# Side-chain substitutions in an antibody Fv modelled against a RelE/StbE toxin

The target was a bacterial type II toxin-antitoxin system mRNA interferase toxin of the RelE/StbE family.

Target sequence: MLRIIFKTAMGSWQLKMAKTFKEILEDLKKADKKRYKKLVEKLELFTKELLEALEKGKPVSKKYRLHQLQNFRYKGILYPDAYDAHLGGDTLLIFLIDKSSKTVIYLFLGSHSELFK

Starting Fv, numbered sequentially along each chain: VH: DVQLQESGPSLVKPSQTLSLTCSVTGDSITDGFWSWIRKFPGNRLEYMGYVDFSGDTDYNPSLKSRISITRDTSKNQYYLDLNSVTTEDTATYYCANLSLGYWGQGTLVTVSA VL: DIVLTQSPATLSVTPGNSVSLSCRASQSVDEELHWYQQKSHESPRLLIKYAEFLESGIPSRFSGSGSGTDFTLSINSVETEDFGMYFCQQSDSNIPTFGGGTKLEIK

Modelled complex:
Amino acid sequence: MLRIIFKTAMGSWQLKMAKTFKEILEDLKKADKKRYKKLVEKLELFTKELLEALEKGKPVSKKYRLHQLQNFRYKGILYPDAYDAHLGGDTLLIFLIDKSSKTVIYLFLGSHSELFK
Amino acid sequence: DVQLQESGPSLVKPSQTLSLTCSVTGDSITDGFWSWIRKFPGNRLEYMGYVDFSGDTDYNPSLKSRISITRDTSKNQYYLDLNSVTTEDTATYYCANLSLGYWGQGTLVTVSA
Amino acid sequence: DIVLTQSPATLSVTPGNSVSLSCRASQSVDEELHWYQQKSHESPRLLIKYAEFLESGIPSRFSGSGSGTDFTLSINSVETEDFGMYFCQQSDSNIPTFGGGTKLEIK
Repeated sequence: MLRIIFKTAMGSWQLKMAKTFKEILEDLKKADKKRYKKLVEKLELFTKELLEALEKGKPVSKKYRLHQLQNFRYKGILYPDAYDAHLGGDTLLIFLIDKSSKTVIYLFLGSHSELFK
Repeated sequence: DVQLQESGPSLVKPSQTLSLTCSVTGDSITDGFWSWIRKFPGNRLEYMGYVDFSGDTDYNPSLKSRISITRDTSKNQYYLDLNSVTTEDTATYYCANLSLGYWGQGTLVTVSA
Repeated sequence: DIVLTQSPATLSVTPGNSVSLSCRASQSVDEELHWYQQKSHESPRLLIKYAEFLESGIPSRFSGSGSGTDFTLSINSVETEDFGMYFCQQSDSNIPTFGGGTKLEIK
């Protein structure tokens, strides 16, 4: 489990980040430090809300438009139980929730057009 | 619960270096952005700069020749050094993580002969 | 630098009445505008993030609106604990800036 830029555990729930997700963040930091900082701050806030919501059995804010995707595919790989959250602007976060291990796994970050071809 | 606590001198002489410590508990400074902010008499707030999770920094251009923010991750502390102070640097100094809404209690530093 | 201009500088109100505080940015900050309350001898307290989203634990009488350059903090039915300073802060630039503040005081 690679540590990133903000808190990755709350209560019994934890966050992991896929290699693809880390690569997206690293690329953004190199290309646009301003946009990177704004996005990381939004991720930090969402992560805090999501982990708290999962721990306490509460919904996250409706502003994130959190919903489960049906048969999401990305570069030929099927993610049948992936979730989608809107972080603001045209930025989407794709992630998994594994209830058995109480682990959230961040997979992809990008625009709708980048993620849903 | 996350707690930030400033420590350091309350009085500094002109031309000296102002050095402050922020001690953080309940969260790791290897996560997010960790800042110094000051409030002048008259209620004006100024963002001074930050150190991020990887140790990179950025500073307010008005302070860039005089400011240094460093950290010690083993102590979960980060630090402010402000060189060549004048009476105009008299302010209440806060450590903060703005994105999460965490602020220290603030420490008044007076610059006087 | 992005300058945030808050108005009025002082706002006198009788408890129970509603007020609106203004923050104007010198250039668009999109939704990257946040509101803080600071009472005497206390640290700033985050009220509203990203123009309109109420921070956990903040009473629902507080609300925010706006985008771009014009932002408003509204307090419906002001209570005695609401008196103090209010600051806006933008996070669109890498080095954030704060407004000059509005003092909310009892009429």

All structures and binding effects described here were computed, and none was measured.

## Trial 1: VH F53L

VH Phe53, in CDR-H2, lay against target Ile5 and Tyr36. Replacing it with leucine compromised the predicted affinity, and the starting design remained the incumbent. The variant could not be placed reliably on the target, so its contacts were unknown; a smaller, non-aromatic side chain may have covered this surface less well.

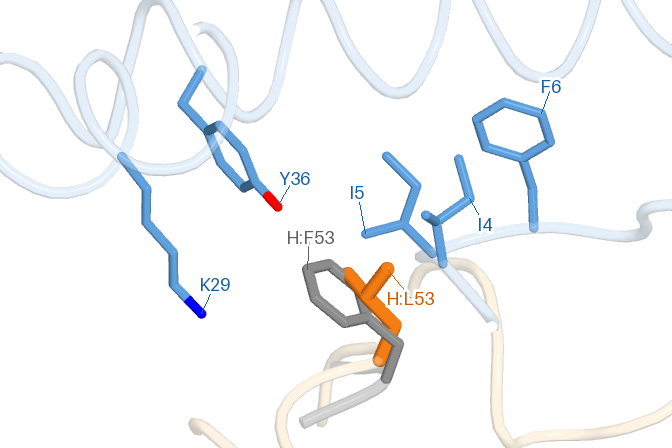
VH F53L laid onto the earlier design's pose near target Ile5 and Tyr36, with the old side chain gray, the new one orange and target residues blue. These views use one predicted model apiece and draw its polar contacts as dashes; the description keeps to bonds found in a majority of the models.

## Trial 2: VH F53W

The same phenylalanine, beside target Ile5 and Tyr36, was changed to tryptophan. This variant was expected to bind more tightly and became the incumbent. VH Trp53 kept both contacts, reached target Leu2 and hydrogen-bonded to Tyr36. The indole probably helped by combining a broader aromatic face with a polar NH.

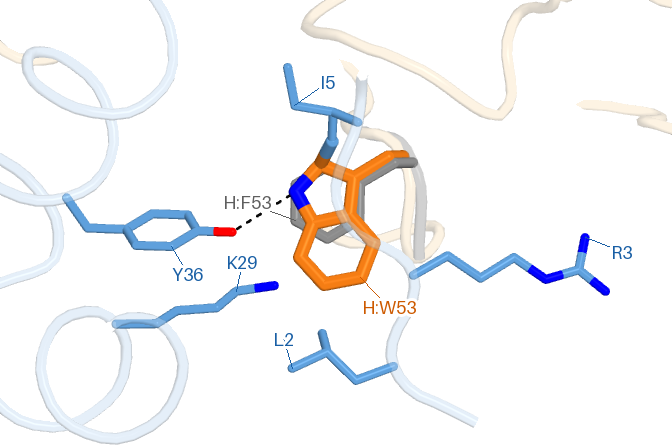
VH F53W with target Leu2, Ile5 and Tyr36.

## Trial 3: VH F33L / VL N94V

VH Phe33, in CDR-H1, rested on target Lys37, Val40 and Glu41, while VL Asn94, in CDR-L3, only grazed Lys33, Lys34 and Lys37. The variant's predicted affinity rose far above the incumbent's, and both substitutions were carried forward.

VH Leu33 preserved the packing and added a backbone hydrogen bond to target Glu44. VL Val94 settled against target Lys33 and Lys34, with a backbone hydrogen bond to Lys37. Elsewhere, VH Trp53 reached target Lys22 and Glu26, and VH Asp52 bonded to Tyr36, although VL Glu32 lost its salt bridge to Lys42. Compact aliphatic groups may have seated the Fv better against the lysines' hydrocarbon stems, but neither substitution could be credited alone.

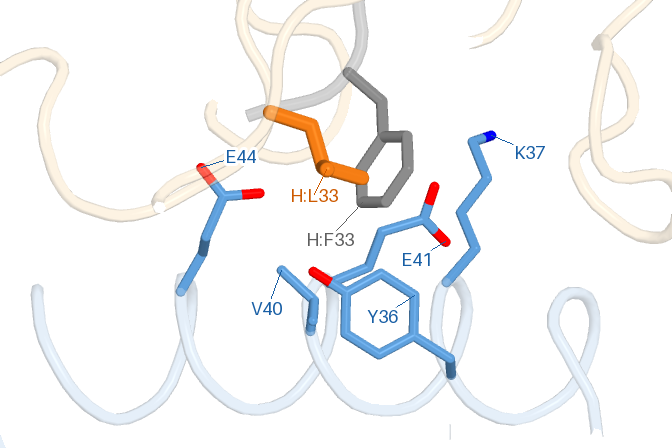
VH F33L with target Lys37, Val40, Glu41 and Glu44.

## Trial 4: VH L100F / VL S93A

VH Leu100, in CDR-H3, nestled against target Glu44, Leu45 and Lys48; VL Ser93, in CDR-L3, brushed Lys37. Together the substitutions lowered the computed affinity and were discarded. Both new residues kept their predecessors' contacts, but VH Ser99 no longer rested on target Glu41. The bulkier ring may have disturbed the loop, although the alanine could also have contributed.

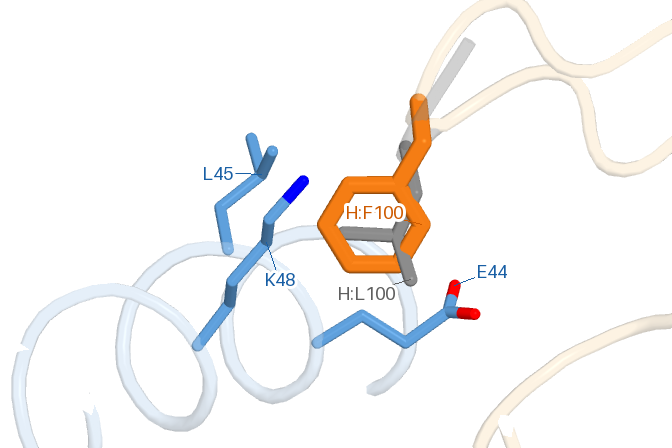
VH L100F with target Glu44, Leu45 and Lys48.

## Trial 5: VH S99T / VH L100A

VH Ser99 lay on target Glu41 and hydrogen-bonded to Glu44, next to VH Leu100 on Glu44, Leu45 and Lys48. The variant was expected to bind more weakly than the incumbent, which stood. VH Thr99 contacted target Glu41, Glu44 and Leu45 without the hydrogen bond, while VH Ala100 scarcely reached Glu44 and Lys48. The threonine's extra methyl probably could not replace the leucine's nonpolar surface.

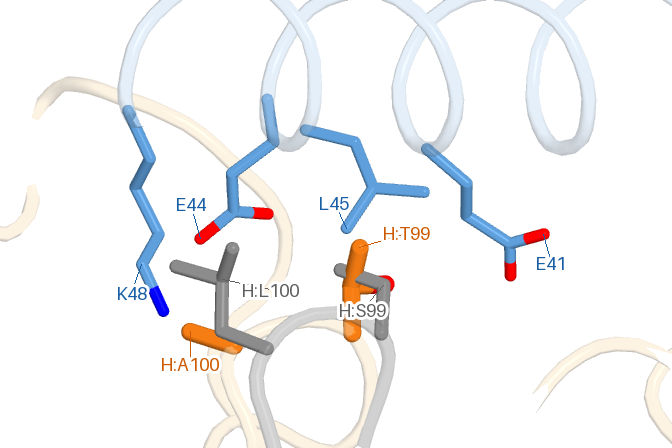
VH S99T / VH L100A with target Glu41, Glu44, Leu45 and Lys48.

## Trial 6: VH D52N / VL D92I

VH Asp52, in CDR-H2, formed a salt bridge with target Lys29 and a hydrogen bond with Tyr36. VL Asp92, in CDR-L3, paired with target Lys34 and Lys38. Predicted affinity sank far below the incumbent's, and neither substitution was kept. No dependable pose emerged. Removing negative charge opposite a lysine-rich surface was the likely cause, though each aspartate's share was unresolved.

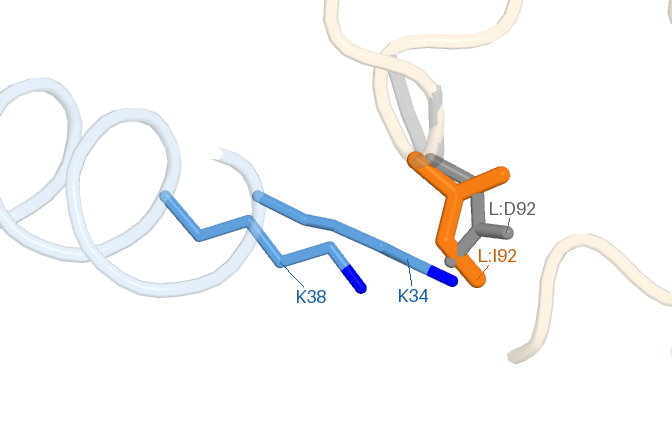
VL D92I laid onto the earlier design's pose near target Lys34 and Lys38.

## Trial 7: VH D31S

VH Asp31, in CDR-H1, made only glancing contact with target Leu15, Met17 and Glu44. With serine there, predicted affinity was essentially conserved, and the incumbent was retained. The serine skimmed target Thr8 and Glu44, and VH Thr30 gained contact with Phe6. This aspartate had no salt bridge to lose, which probably explained the tolerance.

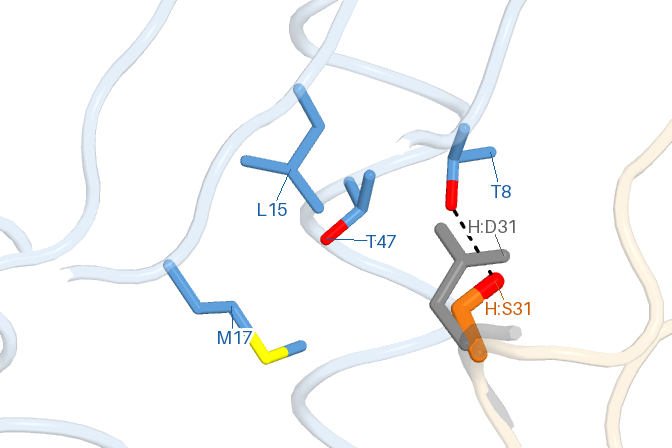
VH D31S with target Thr8, Leu15 and Met17.

## Trial 8: VH L100K

Lysine replaced VH Leu100, which lay against target Glu44, Leu45 and Lys48. The variant was expected to bind far more weakly and was set aside. Its position on the target was uncertain. Although target Glu44 offered an opposite charge, an ammonium group was probably ill suited to a site bordered by Leu45 and the positive Lys48.

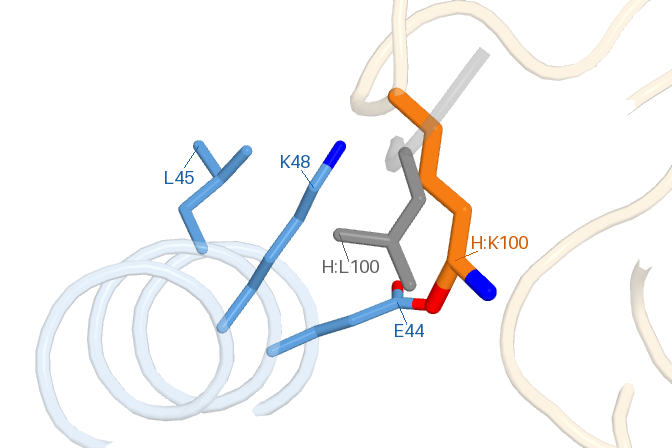
VH L100K with target Glu44, Leu45 and Lys48.

## Trial 9: VH D56E / VH L100K

VH Asp56, in CDR-H2, paired with target Lys29 while lying near the like-charged Glu26. Its change to glutamate accompanied the lysine substitution at VH Leu100, on target Glu44, Leu45 and Lys48. Computed affinity fell far below that of the incumbent, which was kept. Again no reliable pose was found. Because VH L100K alone had behaved similarly, the result showed only that glutamate did not rescue it.

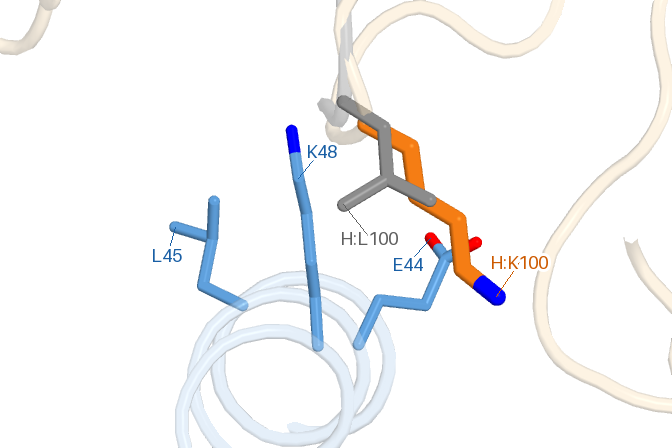
VH L100K laid onto the earlier design's pose near target Glu44, Leu45 and Lys48.

## Trial 10: VH Y50L / VL V94Y

VH Tyr50, in CDR-H2, leaned on target Lys37, and VL Val94 lay against Lys33 and Lys34 with its backbone bonded to Lys37. The pair compromised predicted affinity and was dropped. Both replacements preserved these contacts. Elsewhere, VH Leu33 lost target Lys37, VH Ser54 lost Glu26 and VL Glu32 left Lys38, while VH Tyr47 bonded to Lys37 and VL Glu32 paired with Lys42. These mixed changes did not clearly explain the decline.

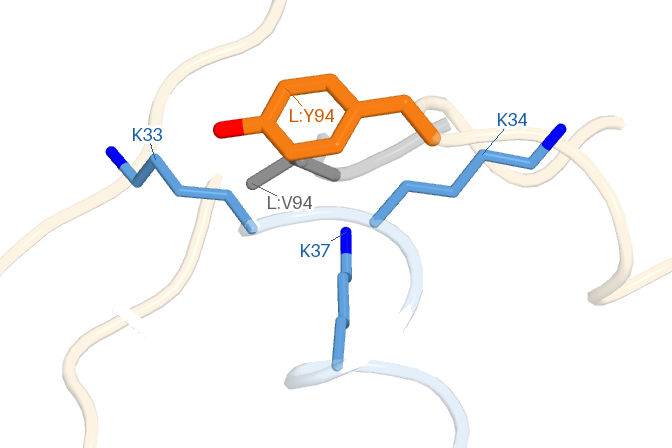
VL V94Y with target Lys33, Lys34 and Lys37.

## Trial 11: VH S99A / VL S93D

VH Ser99 contacted target Glu41 and hydrogen-bonded to Glu44; VL Ser93 lay at the fringe of Lys37. This variant was expected to bind more tightly and became the incumbent. VH Ala99 fitted against target Glu41 and Glu44, suggesting that the hydroxyl was dispensable. VL Asp93 only brushed target Lys34 and Lys37, but its charge may have attracted them without a salt bridge. The gain could not be assigned to either substitution.

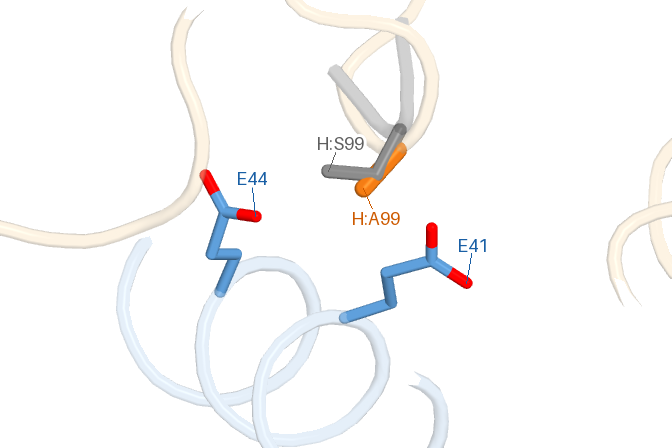
VH S99A with target Glu41 and Glu44.

## Trial 12: VL E32G / VL S91A

VL Glu32, in CDR-L1, rested on target Lys38 close to the like-charged Glu41, and VL Ser91, in CDR-L3, grazed both. Predicted affinity sank below the incumbent's, so the pair was not adopted. VL Gly32 made no stable contact, and VL Ala91 just reached target Lys38. VH Asp58, VH Ala99 and VL Tyr50 also lost packing against target Lys33, Glu44 and Leu45, respectively. These losses apparently outweighed any relief of charge repulsion.

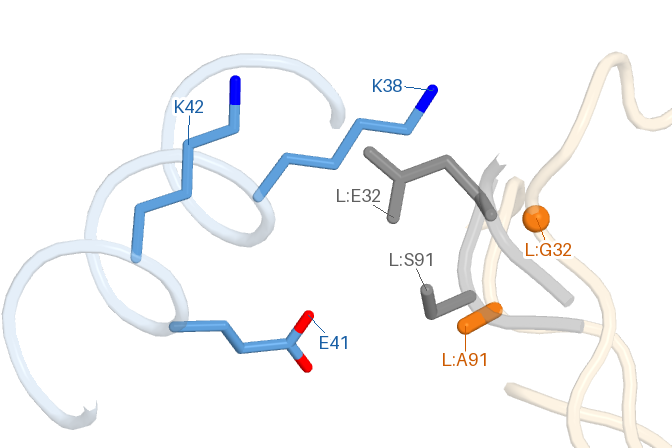
VL E32G / VL S91A with target Lys38, Glu41 and Lys42.

## Trial 13: VH L33H / VH W53E

VH Leu33 lay on target Lys37, Val40 and Glu41, with its backbone bonded to Glu44. VH Trp53 by now covered target Met17, Lys22, Leu25 and Glu26 and hydrogen-bonded to Tyr36. The substitutions severely compromised computed affinity and were discarded. No trustworthy pose was obtained. Polar groups probably suited these partly nonpolar sites poorly, and the new glutamate may also have repelled target Glu26.

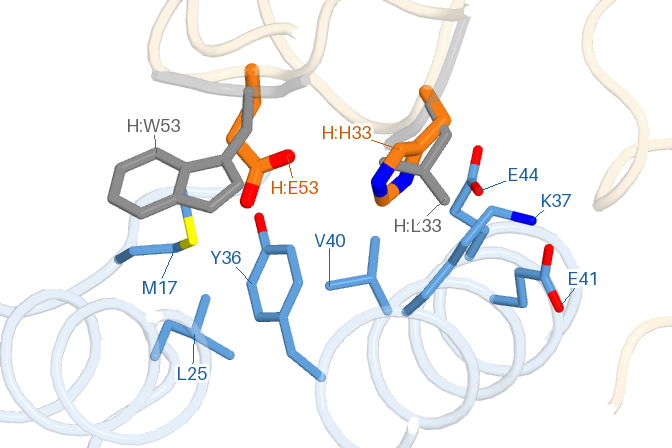
VH L33H / VH W53E laid onto the earlier design's pose near target Met17, Leu25, Tyr36, Lys37 and Val40.

## Trial 14: VL Y50W / VL V94Q

VL Tyr50, in CDR-L2, contacted target Leu45, while VL Val94 engaged Lys33, Lys34 and Lys37. The variant was expected to bind far more weakly, leaving the incumbent in place. VL Trp50 still met target Leu45, but VL Gln94 only skimmed the lysines and lacked the backbone hydrogen bond. VL Glu32 left target Lys38, and VL Pro96 reached Lys37. The glutamine's loose fit resembled that of the original asparagine and plausibly contributed, though a cost from the tryptophan was not excluded.

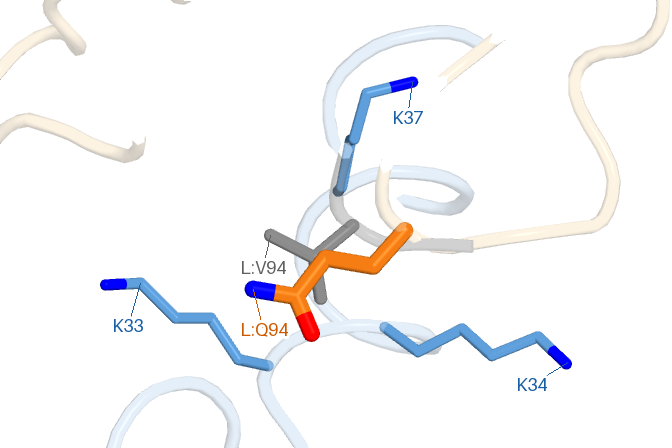
VL V94Q with target Lys33, Lys34 and Lys37.

## Trial 15: VH G32D / VL D93N

VH Gly32, in CDR-H1, lightly touched target Val40 and Glu44, as VL Asp93 did Lys34 and Lys37. Predicted affinity dropped below the incumbent's, and the pair was not kept. VH Asp32 pressed against the like-charged target Glu44, which lost its hydrogen bond with VH Asn97. VL Asn93 remained peripheral. Added repulsion and reduced attraction to the lysines may both have mattered, despite a regained salt bridge between VL Glu32 and target Lys42.

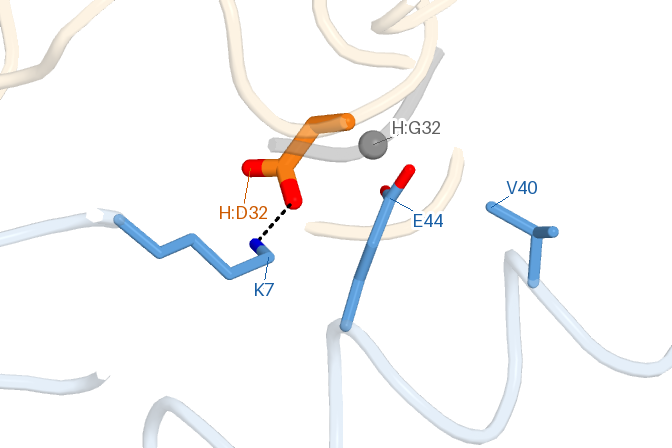
VH G32D with target Lys7, Val40 and Glu44.

## Trial 16: VH D58Y / VL S91G

VH Asp58, in CDR-H2, lay along target Lys33 and formed a salt bridge with it; VL Ser91 grazed Lys38 and Glu41. Predicted affinity was about conserved, and the incumbent stayed. VH Tyr58 kept the packing without the salt bridge. Target Lys37 gained backbone hydrogen bonds with VL Gly91 and VL Asp93 but lost its bond with VL Val94 and its contact with VH Tyr50. Gains and losses may have roughly cancelled.

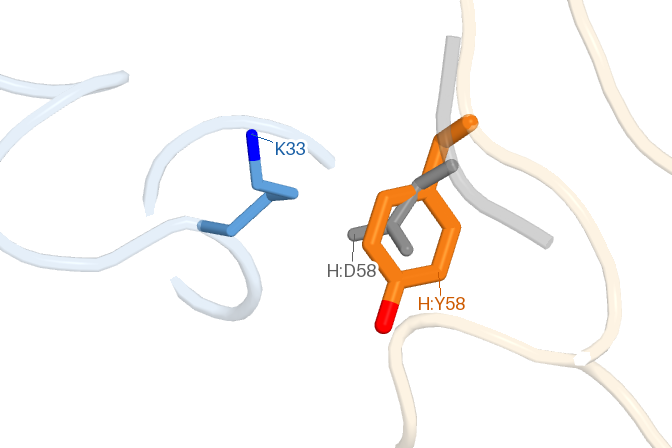
VH D58Y with target Lys33.

## Trial 17: VH L100S / VL D93G

VH Leu100 lay against target Glu44, Leu45 and Lys48, and VL Asp93 bordered Lys34 and Lys37. The variant was expected to bind far more weakly and was not adopted. VH Ser100 retained only a faint contact with target Lys48, while the VL Gly93 backbone bonded to Lys37. New salt bridges, from VL Glu32 to target Lys42 and VL Glu55 to Lys48, did not compensate. Lost leucine packing probably contributed, perhaps together with the removed charge.

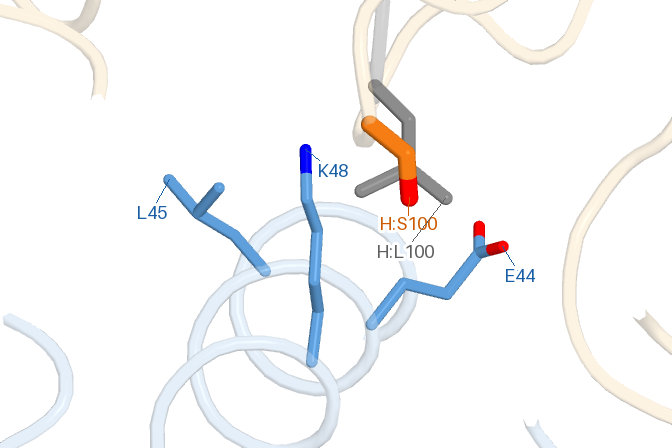
VH L100S with target Glu44, Leu45 and Lys48.

## The resulting design and the target's preferences

The best design overall came from trial 11 and carried VH F33L / VH F53W / VH S99A / VL S93D / VL N94V. It was predicted to bind far better than the starting Fv, with a confidently modelled interface.

Final sequence: VH: DVQLQESGPSLVKPSQTLSLTCSVTGDSITDGLWSWIRKFPGNRLEYMGYVDWSGDTDYNPSLKSRISITRDTSKNQYYLDLNSVTTEDTATYYCANLALGYWGQGTLVTVSA VL: DIVLTQSPATLSVTPGNSVSLSCRASQSVDEELHWYQQKSHESPRLLIKYAEFLESGIPSRFSGSGSGTDFTLSINSVETEDFGMYFCQQSDDVIPTFGGGTKLEIK

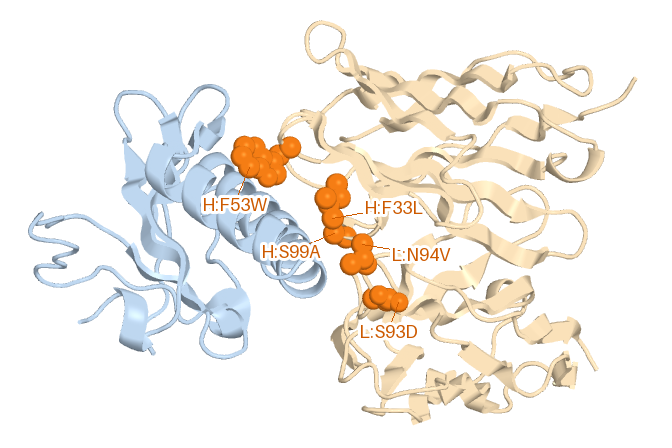
The whole final complex, with the target pale blue, the Fv pale orange and side chains that differ from the start as orange spheres.

Against this largely helical, lysine-rich surface, the predictions favored nonpolar packing surrounded by well-placed acids. The clearest preferences, supported by single substitutions, were tryptophan at VH 53, over target Met17, Leu25 and Tyr36, and leucine rather than lysine at VH 100, against Leu45. Every variant replacing that leucine fared worse. Evidence from paired substitutions favored compact aliphatic residues elsewhere: leucine at VH 33 on target Val40, alanine at VH 99 beside Glu41 and Glu44, and valine at VL 94 along Lys33 and Lys34.

The models also favored keeping VH Asp52 opposite target Lys29, VL Asp92 and VL Glu32 beside Lys38, and VL Asp93 near Lys34 and Lys37, although none was tested alone. VH 31 tolerated serine, and tyrosine at VH 58 was tolerated alongside glycine at VL 91. The predictions argued against polar or charged side chains at VH 33, VH 53, VH 100 and VL 94, against stripping the acids that faced target Lys29 and Lys38, and against adding an acid beside target Glu44.